# Reading a minibinder's interface with a chemoreceptor zinc-binding domain

The starting design is a 77-residue helical minibinder that settles into no reliable position on its target, a chemoreceptor zinc-binding domain-containing protein from Rhodospirillales.

Target sequence: MDVGRPLLAHAAWLAHLREALYGQGPLTAGMAIADTECELGQWLQRRETAYGHLRAFKELTQIHTRFHRRAAYCLQLVADGRRGEAIAEAEERGELRRLSRLLVSTFHTLQLEAVADPDQRRAFRSLADVGER

Starting binder: SEEVSEEFEEELDDFVKEYVELARKHLKKAKKFRQKKKLEALRAYAEMLIRELEAMGKSFLDPYLEEAREILEEIDQ

Predicted structure:
Amino acid sequence: MDVGRPLLAHAAWLAHLREALYGQGPLTAGMAIADTECELGQWLQRRETAYGHLRAFKELTQIHTRFHRRAAYCLQLVADGRRGEAIAEAEERGELRRLSRLLVSTFHTLQLEAVADPDQRRAFRSLADVGER
Amino acid sequence: SEEVSEEFEEELDDFVKEYVELARKHLKKAKKFRQKKKLEALRAYAEMLIRELEAMGKSFLDPYLEEAREILEEIDQ
Repeated sequence: MDVGRPLLAHAAWLAHLREALYGQGPLTAGMAIADTECELGQWLQRRETAYGHLRAFKELTQIHTRFHRRAAYCLQLVADGRRGEAIAEAEERGELRRLSRLLVSTFHTLQLEAVADPDQRRAFRSLADVGER
Repeated sequence: SEEVSEEFEEELDDFVKEYVELARKHLKKAKKFRQKKKLEALRAYAEMLIRELEAMGKSFLDPYLEEAREILEEIDQ
């Protein structure tokens, strides 16, 4: 199981988003809203049969959609001449950055749930919940 | 381009650092209280993390790869 590639793809997608926030590169709000078109979105579709019953997979899917909706909102801000607000979303305390970090954390929890038996999954959830706090 | 690389590295570093720090805290507690199920979960997690970090092949994560290997060795003691 190759789960490292989706994480690298997310980091690369975020890099393209940041270029677009500074007026460079082709990514638009309309392109960003299509969460199933990115490599992580396609990975989620391919893995639905195997992992769709896992809590972390369900959460990851929802967080991924929220991230893309927020990214599209930021690109709309740029299109509306409000680039400073869009860039603030991607900075340390911005909501876009918060969603990206949450997505990565939830993806890691999914990796744990995917390899564990039922008893280990309960123990893993306890570890992950504490780390999130 | 350097901003892009920094964001990429920050995302991965935060992810792996959080795991390693959490794993260390729970390893200490699990050994103190002889929590066998938690040790087995930590072993499975460390083994998975090692495989994923090796597959990524990013040298800036090597300190965390070494830490994960140390955790695994400590669990096996």

Every structure and every verdict on binding here comes from computation, not measurement. Substitutions are always in the binder, and each mutant is made from the best design so far and compared with it.

## The binder's second helix

In which direction does affinity for the target move with L42F?

Prediction: Nowhere; it stays about the same. The larger aromatic ring rests against the target's L112, a reasonable hydrophobic pairing, but the starting design offers no dependable pose for comparison. L42 stays.

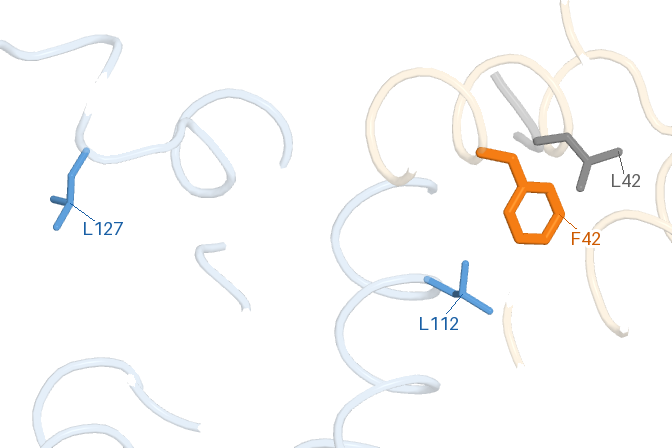
L42F is shown with target L112 and L127; in the close-ups, the old side chain is gray, the new one orange and target residues blue. Only one of the repeated predictions is pictured each time, with dashes for its possible hydrogen bonds; some don't hold up in repeat predictions, and the text doesn't count them.

Would A41R make the binder better?

Prediction: Probably not; it looks unchanged. The long arginine lies against the target's A116 but forms no salt bridge, so its charge seems to add little. The starting design remains the best so far.

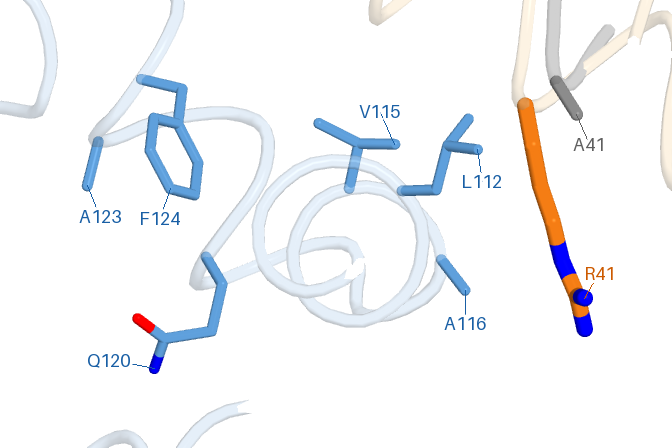
A41R is shown with target L112, V115, A116 and Q120.

## The first helix and the neighboring loop

Does the mutant combining D14E and Y19R lose or gain affinity?

Prediction: It gains affinity. The binder now has a defined pose. E14, one carbon longer than aspartate, forms salt bridges with the target's R97 and R101, though it also lies near the like-charged target E92. R19 packs against target L7 and hydrogen-bonds to target Q111. Either substitution or both could be responsible, and both are carried forward.

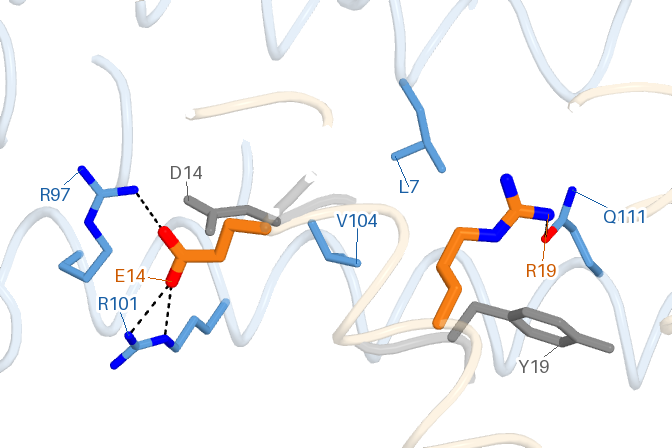
D14E and Y19R are shown with target L7, R97, R101, V104 and Q111, the old binder laid onto the new pose.

Does the L22F mutant bind more tightly or more loosely than the best design so far?

Prediction: Much more loosely. The binder's L22 fits against the target's S105 and H108, whereas with phenylalanine no reliable pose emerges. A rigid ring may be too bulky for this spot. L22 stays.

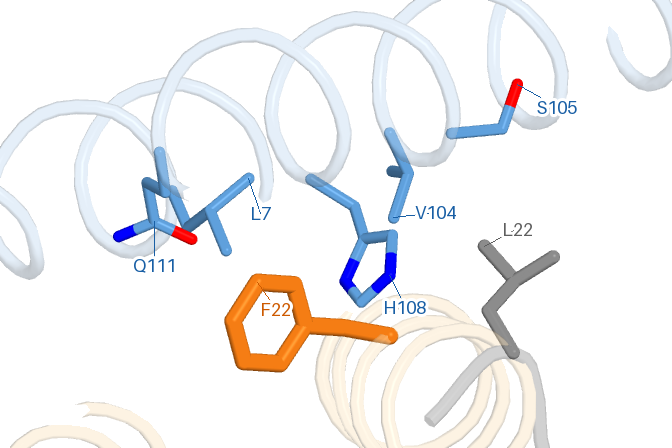
L22F is shown with target V104, S105, H108 and Q111, the mutant laid onto the earlier design's pose.

## Positions along both helices and the loop

Where does the A44Y mutant land relative to the best design so far?

Prediction: Below it. On the second helix, the binder's A44 sits against the target's V115. Tyrosine gives up that contact and only grazes target F124, suggesting that a large side chain cannot use the space that suits a methyl group. A44 stays.

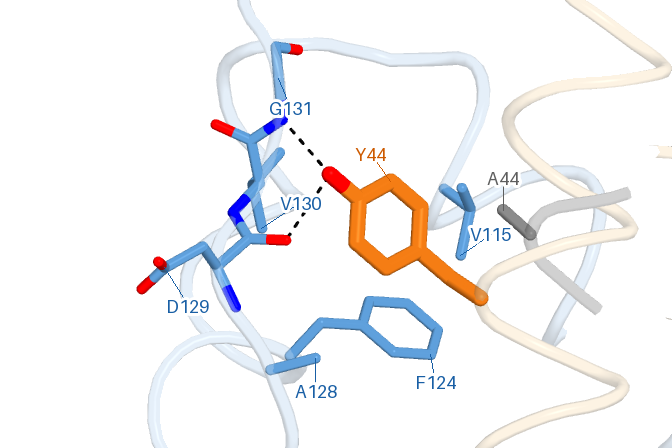
A44Y is shown with target V115 and F124.

Which way does affinity move with V4L?

Prediction: Upward. In the loop before the first helix, valine touches the target's charged E19. The longer leucine packs against target A15 and H16 instead, plausibly a better match for a nonpolar side chain.

Other contacts shift too. The binder's H26 meets target L127 and its E52 hydrogen-bonds to the backbone of target V3, while its E18 loses target R101 and its M48 loses target V3. V4L is carried forward.

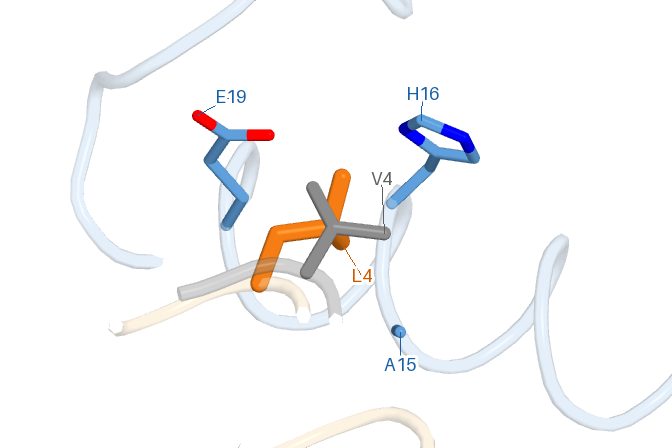
V4L is shown with target A15, H16 and E19.

Would E18D improve the binder?

Prediction: Probably not; it looks far worse. The binder's E18, on the first helix, packs against the target's V104. Aspartate keeps the charge but is one carbon shorter and makes no lasting contact. Reach and nonpolar surface therefore seem to matter here more than negative charge. The substitution is dropped.

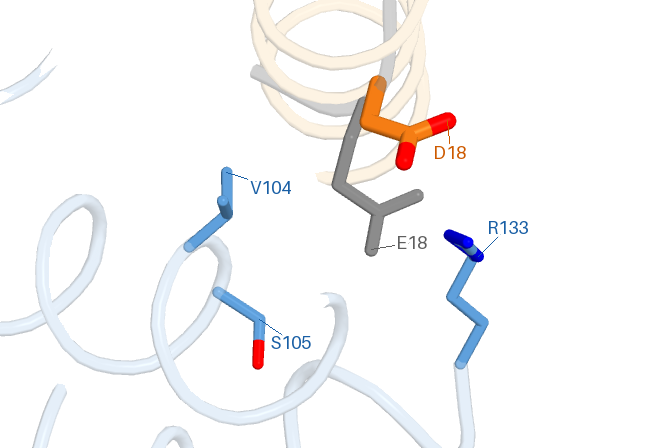
E18D is shown with target V104, S105 and R133.

Does the A44N mutant lose or gain affinity?

Prediction: It loses affinity. Asparagine touches the target's V115 just as alanine does, so the contacts alone do not explain the loss. A larger, polar group may be a poor neighbor for valine, which would also fit the tyrosine result. A44 stays.

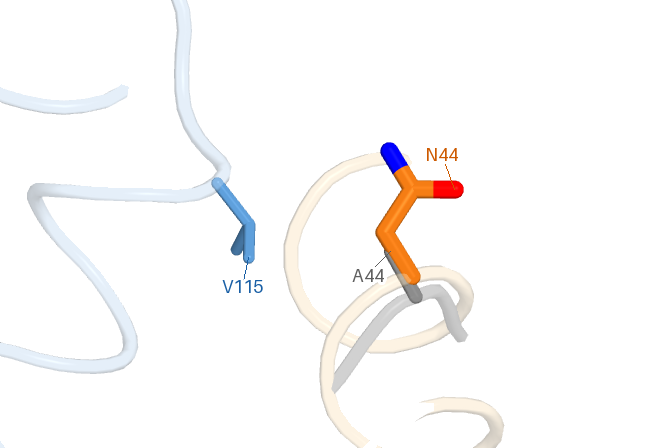
A44N is shown with target V115.

With L4 now in the binder, does L22F make binding tighter or looser?

Prediction: Much looser, again. Leucine's packing against the target's S105 and H108 gives way to a complex with no dependable arrangement. The same result in both backgrounds strengthens the inference that the ring fits poorly here. L22 stays.

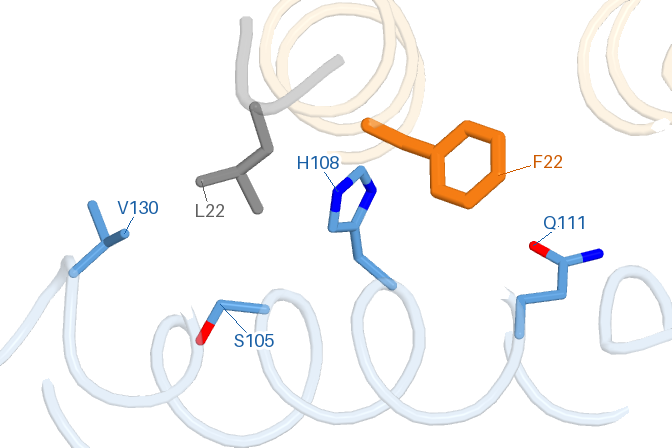
L22F is shown with target S105, H108, Q111 and V130, the mutant laid onto the earlier design's pose.

Where does the mutant with both E11F and E52S land against the best design so far?

Prediction: Far below it. The binder's E11, on the first helix, packs against target A11 and L14 and forms salt bridges with target R18 and R97. Its E52, on the second helix, packs against target V3 and G4 and hydrogen-bonds to the V3 backbone and Q111, despite lying near the acidic target D2.

The mutant has no reliable pose. Phenylalanine cannot form salt bridges and serine has little reach, but the blame cannot be divided between them. Both glutamates stay.

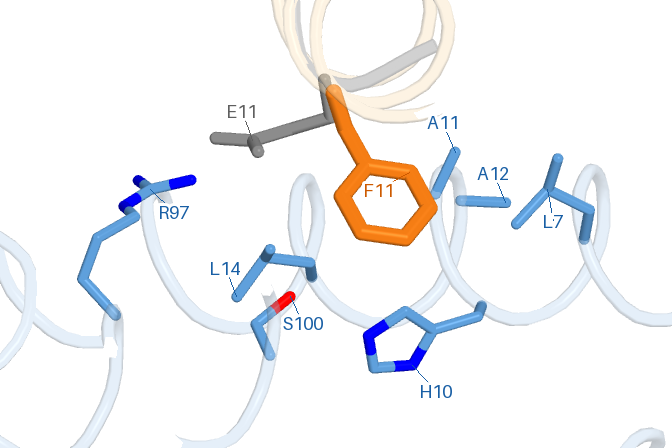
E11F is shown with target A11, L14 and R97, the mutant laid onto the earlier design's pose.

In which direction does R19W move affinity?

Prediction: Sharply downward. The binder's R19 lies along target L7 and V104 and hydrogen-bonds to target Q111. Tryptophan loses these contacts and rests against target H108. Elsewhere, binder L4 picks up target E19, but binder F8, H26 and M48 lose target L8, L127 and V115, respectively. A broad ring seems unable to replace a flexible chain with a polar tip. R19 stays.

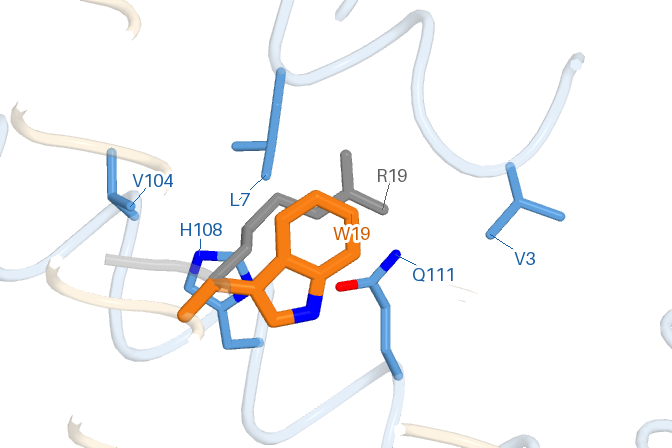
R19W is shown with target L7, V104, H108 and Q111.

Would K25E make the binder better?

Prediction: Probably not; it looks unchanged. Neither lysine nor glutamate at this first-helix position keeps a steady hold on the target, which likely explains why reversing the charge matters so little. K25 stays.

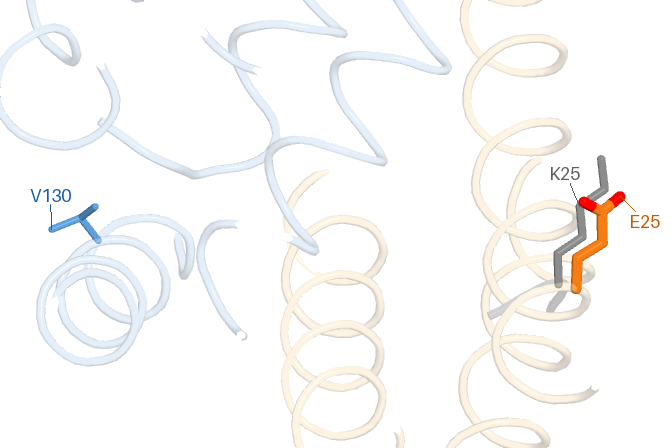
K25E is shown with target V130.

Does the E18L mutant lose or gain affinity?

Prediction: It gains a great deal. Glutamate packs only against the target's V104, while leucine packs against both V104 and R101. Arginine has a hydrocarbon stem as well as a charged tip, so a residue beside it need not be acidic. Together with E18D, this suggests that the site rewards nonpolar surface with enough reach.

Elsewhere, binder A41 meets target A116 and binder H26 leaves target L127. The binder's E14 and E52 are also no longer close to the like charges of target E92 and D2. E18L is carried forward.

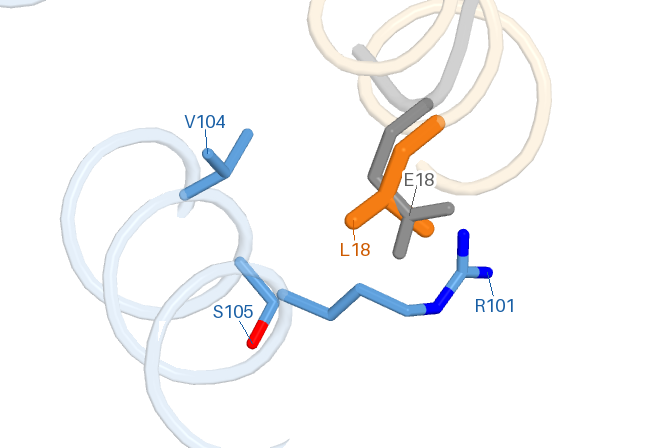
E18L is shown with target R101, V104 and S105.

Does the E47L mutant bind more tightly or more loosely?

Prediction: Neither; it binds about as well. This second-helix position makes no lasting target contact with either side chain, and the binder's L4 loses target A15 at no evident cost. Swapping glutamate for leucine appears to help only where there is something to pack against. E47 stays.

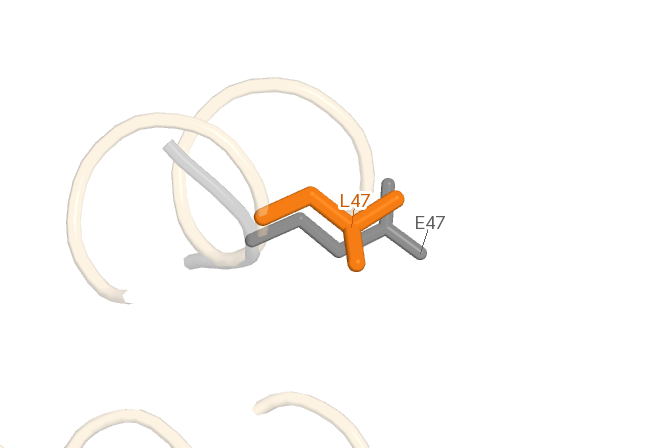
E47L is shown, with no target residue close enough to be drawn.

Where does the R19Y mutant, which restores the starting residue, land relative to the best design so far?

Prediction: Below it. Arginine touches the target's L7 and hydrogen-bonds to its Q111. Tyrosine spreads across target V3, L7, V104, F107 and H108 but lacks that hydrogen bond. The binder's H26 and Y45 also lose their hydrogen bonds to target H108, and its A44 loses target V115. Binder M48 gains target M1, while binder E52 comes near the acidic target D2.

As with tryptophan, ring packing apparently cannot make up for the disturbed interactions. This mutant also isolates arginine's predicted advantage over tyrosine, at least in this background. R19 stays.

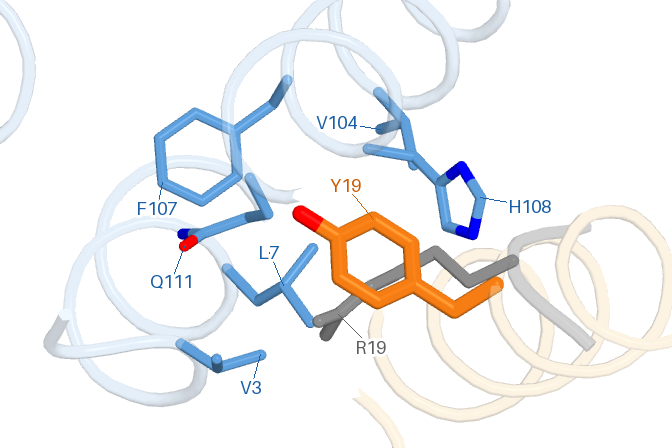
R19Y is shown with target V3, L7, V104, F107, H108 and Q111.

Which way does affinity move with E14Q and L22N together?

Prediction: Steeply downward. Neutral Q14 trades the salt bridges with target R97 and R101 for a hydrogen bond to R97. N22 still touches target H108, but hydrogen-bonds to target S105 where leucine packs against it. The binder's H26 and E52 lose their hydrogen bonds to target H108 and Q111, respectively. Lost charge pairing, lost hydrophobic surface or both could be responsible. Neither substitution is kept.

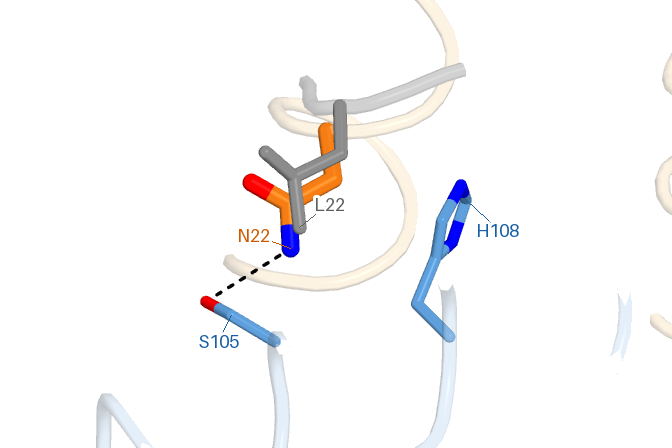
L22N is shown with target S105 and H108.

Would F15A make the binder better?

Prediction: Probably, yes. On the first helix, the binder's F15 touches target H10, A11 and V104, and alanine keeps only V104. However, binder L12 now reaches target A11 and binder M48 reaches target M1. Removing the ring may let the helices settle more comfortably, although the contacts do not fully explain the gain: binder L4 loses target A15, binder A41 loses target A116, and binder E52 nears the acidic target D2. F15A is carried forward.

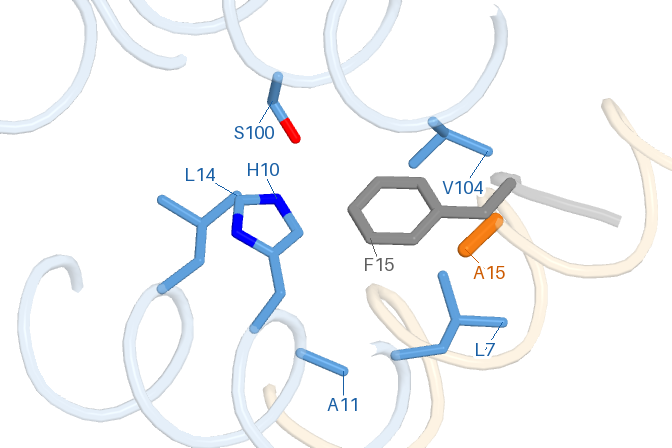
F15A is shown with target H10, A11 and V104.

## The whole interface

The best design overall carries V4L, D14E, F15A, E18L and Y19R. It is predicted to bind far better than the starting design, and its modelled interface is well defined.

Final binder: SEELSEEFEEELDEAVKLRVELARKHLKKAKKFRQKKKLEALRAYAEMLIRELEAMGKSFLDPYLEEAREILEEIDQ

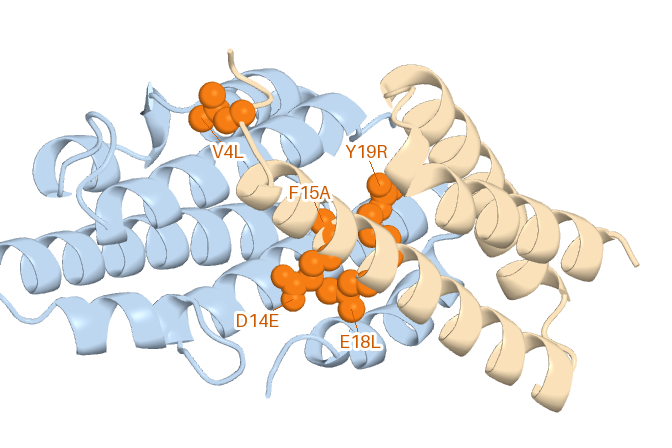
The final complex is shown with the target in pale blue, the binder in pale orange and the side chains that differ from the start as orange spheres.

The predictions favor a first helix that pairs acidic residues with the target's arginines. Binder E10 and E11 form salt bridges with target R18, binder E11 and E14 with target R97, and binder E14 with target R101. These charges are not tested one at a time, so their individual worth is uncertain.

Around the target's V104, the predictions favor nonpolar side chains of the right size: alanine at binder position 15 and leucines at 18 and 22. Position 19 does best with arginine, which packs against target L7 and V104 and hydrogen-bonds to target Q111. In the loop, position 4 prefers leucine to valine, beside target H16.

On the second helix, small, nonpolar A44 is favored against the target's V115. The model also has binder H26 and Y45 hydrogen-bonding to target H108, binder E52 to target V3 and Q111, and binder F8, L12 and M56 covering target L8, though none is varied alone.

The predictions argue against aromatic rings at binder positions 15, 19, 22 and 44, aspartate at 18 and asparagine at 44, as well as the pairs E11F with E52S and E14Q with L22N. They show little to gain from the substitutions tried at 25, 41, 42 and 47.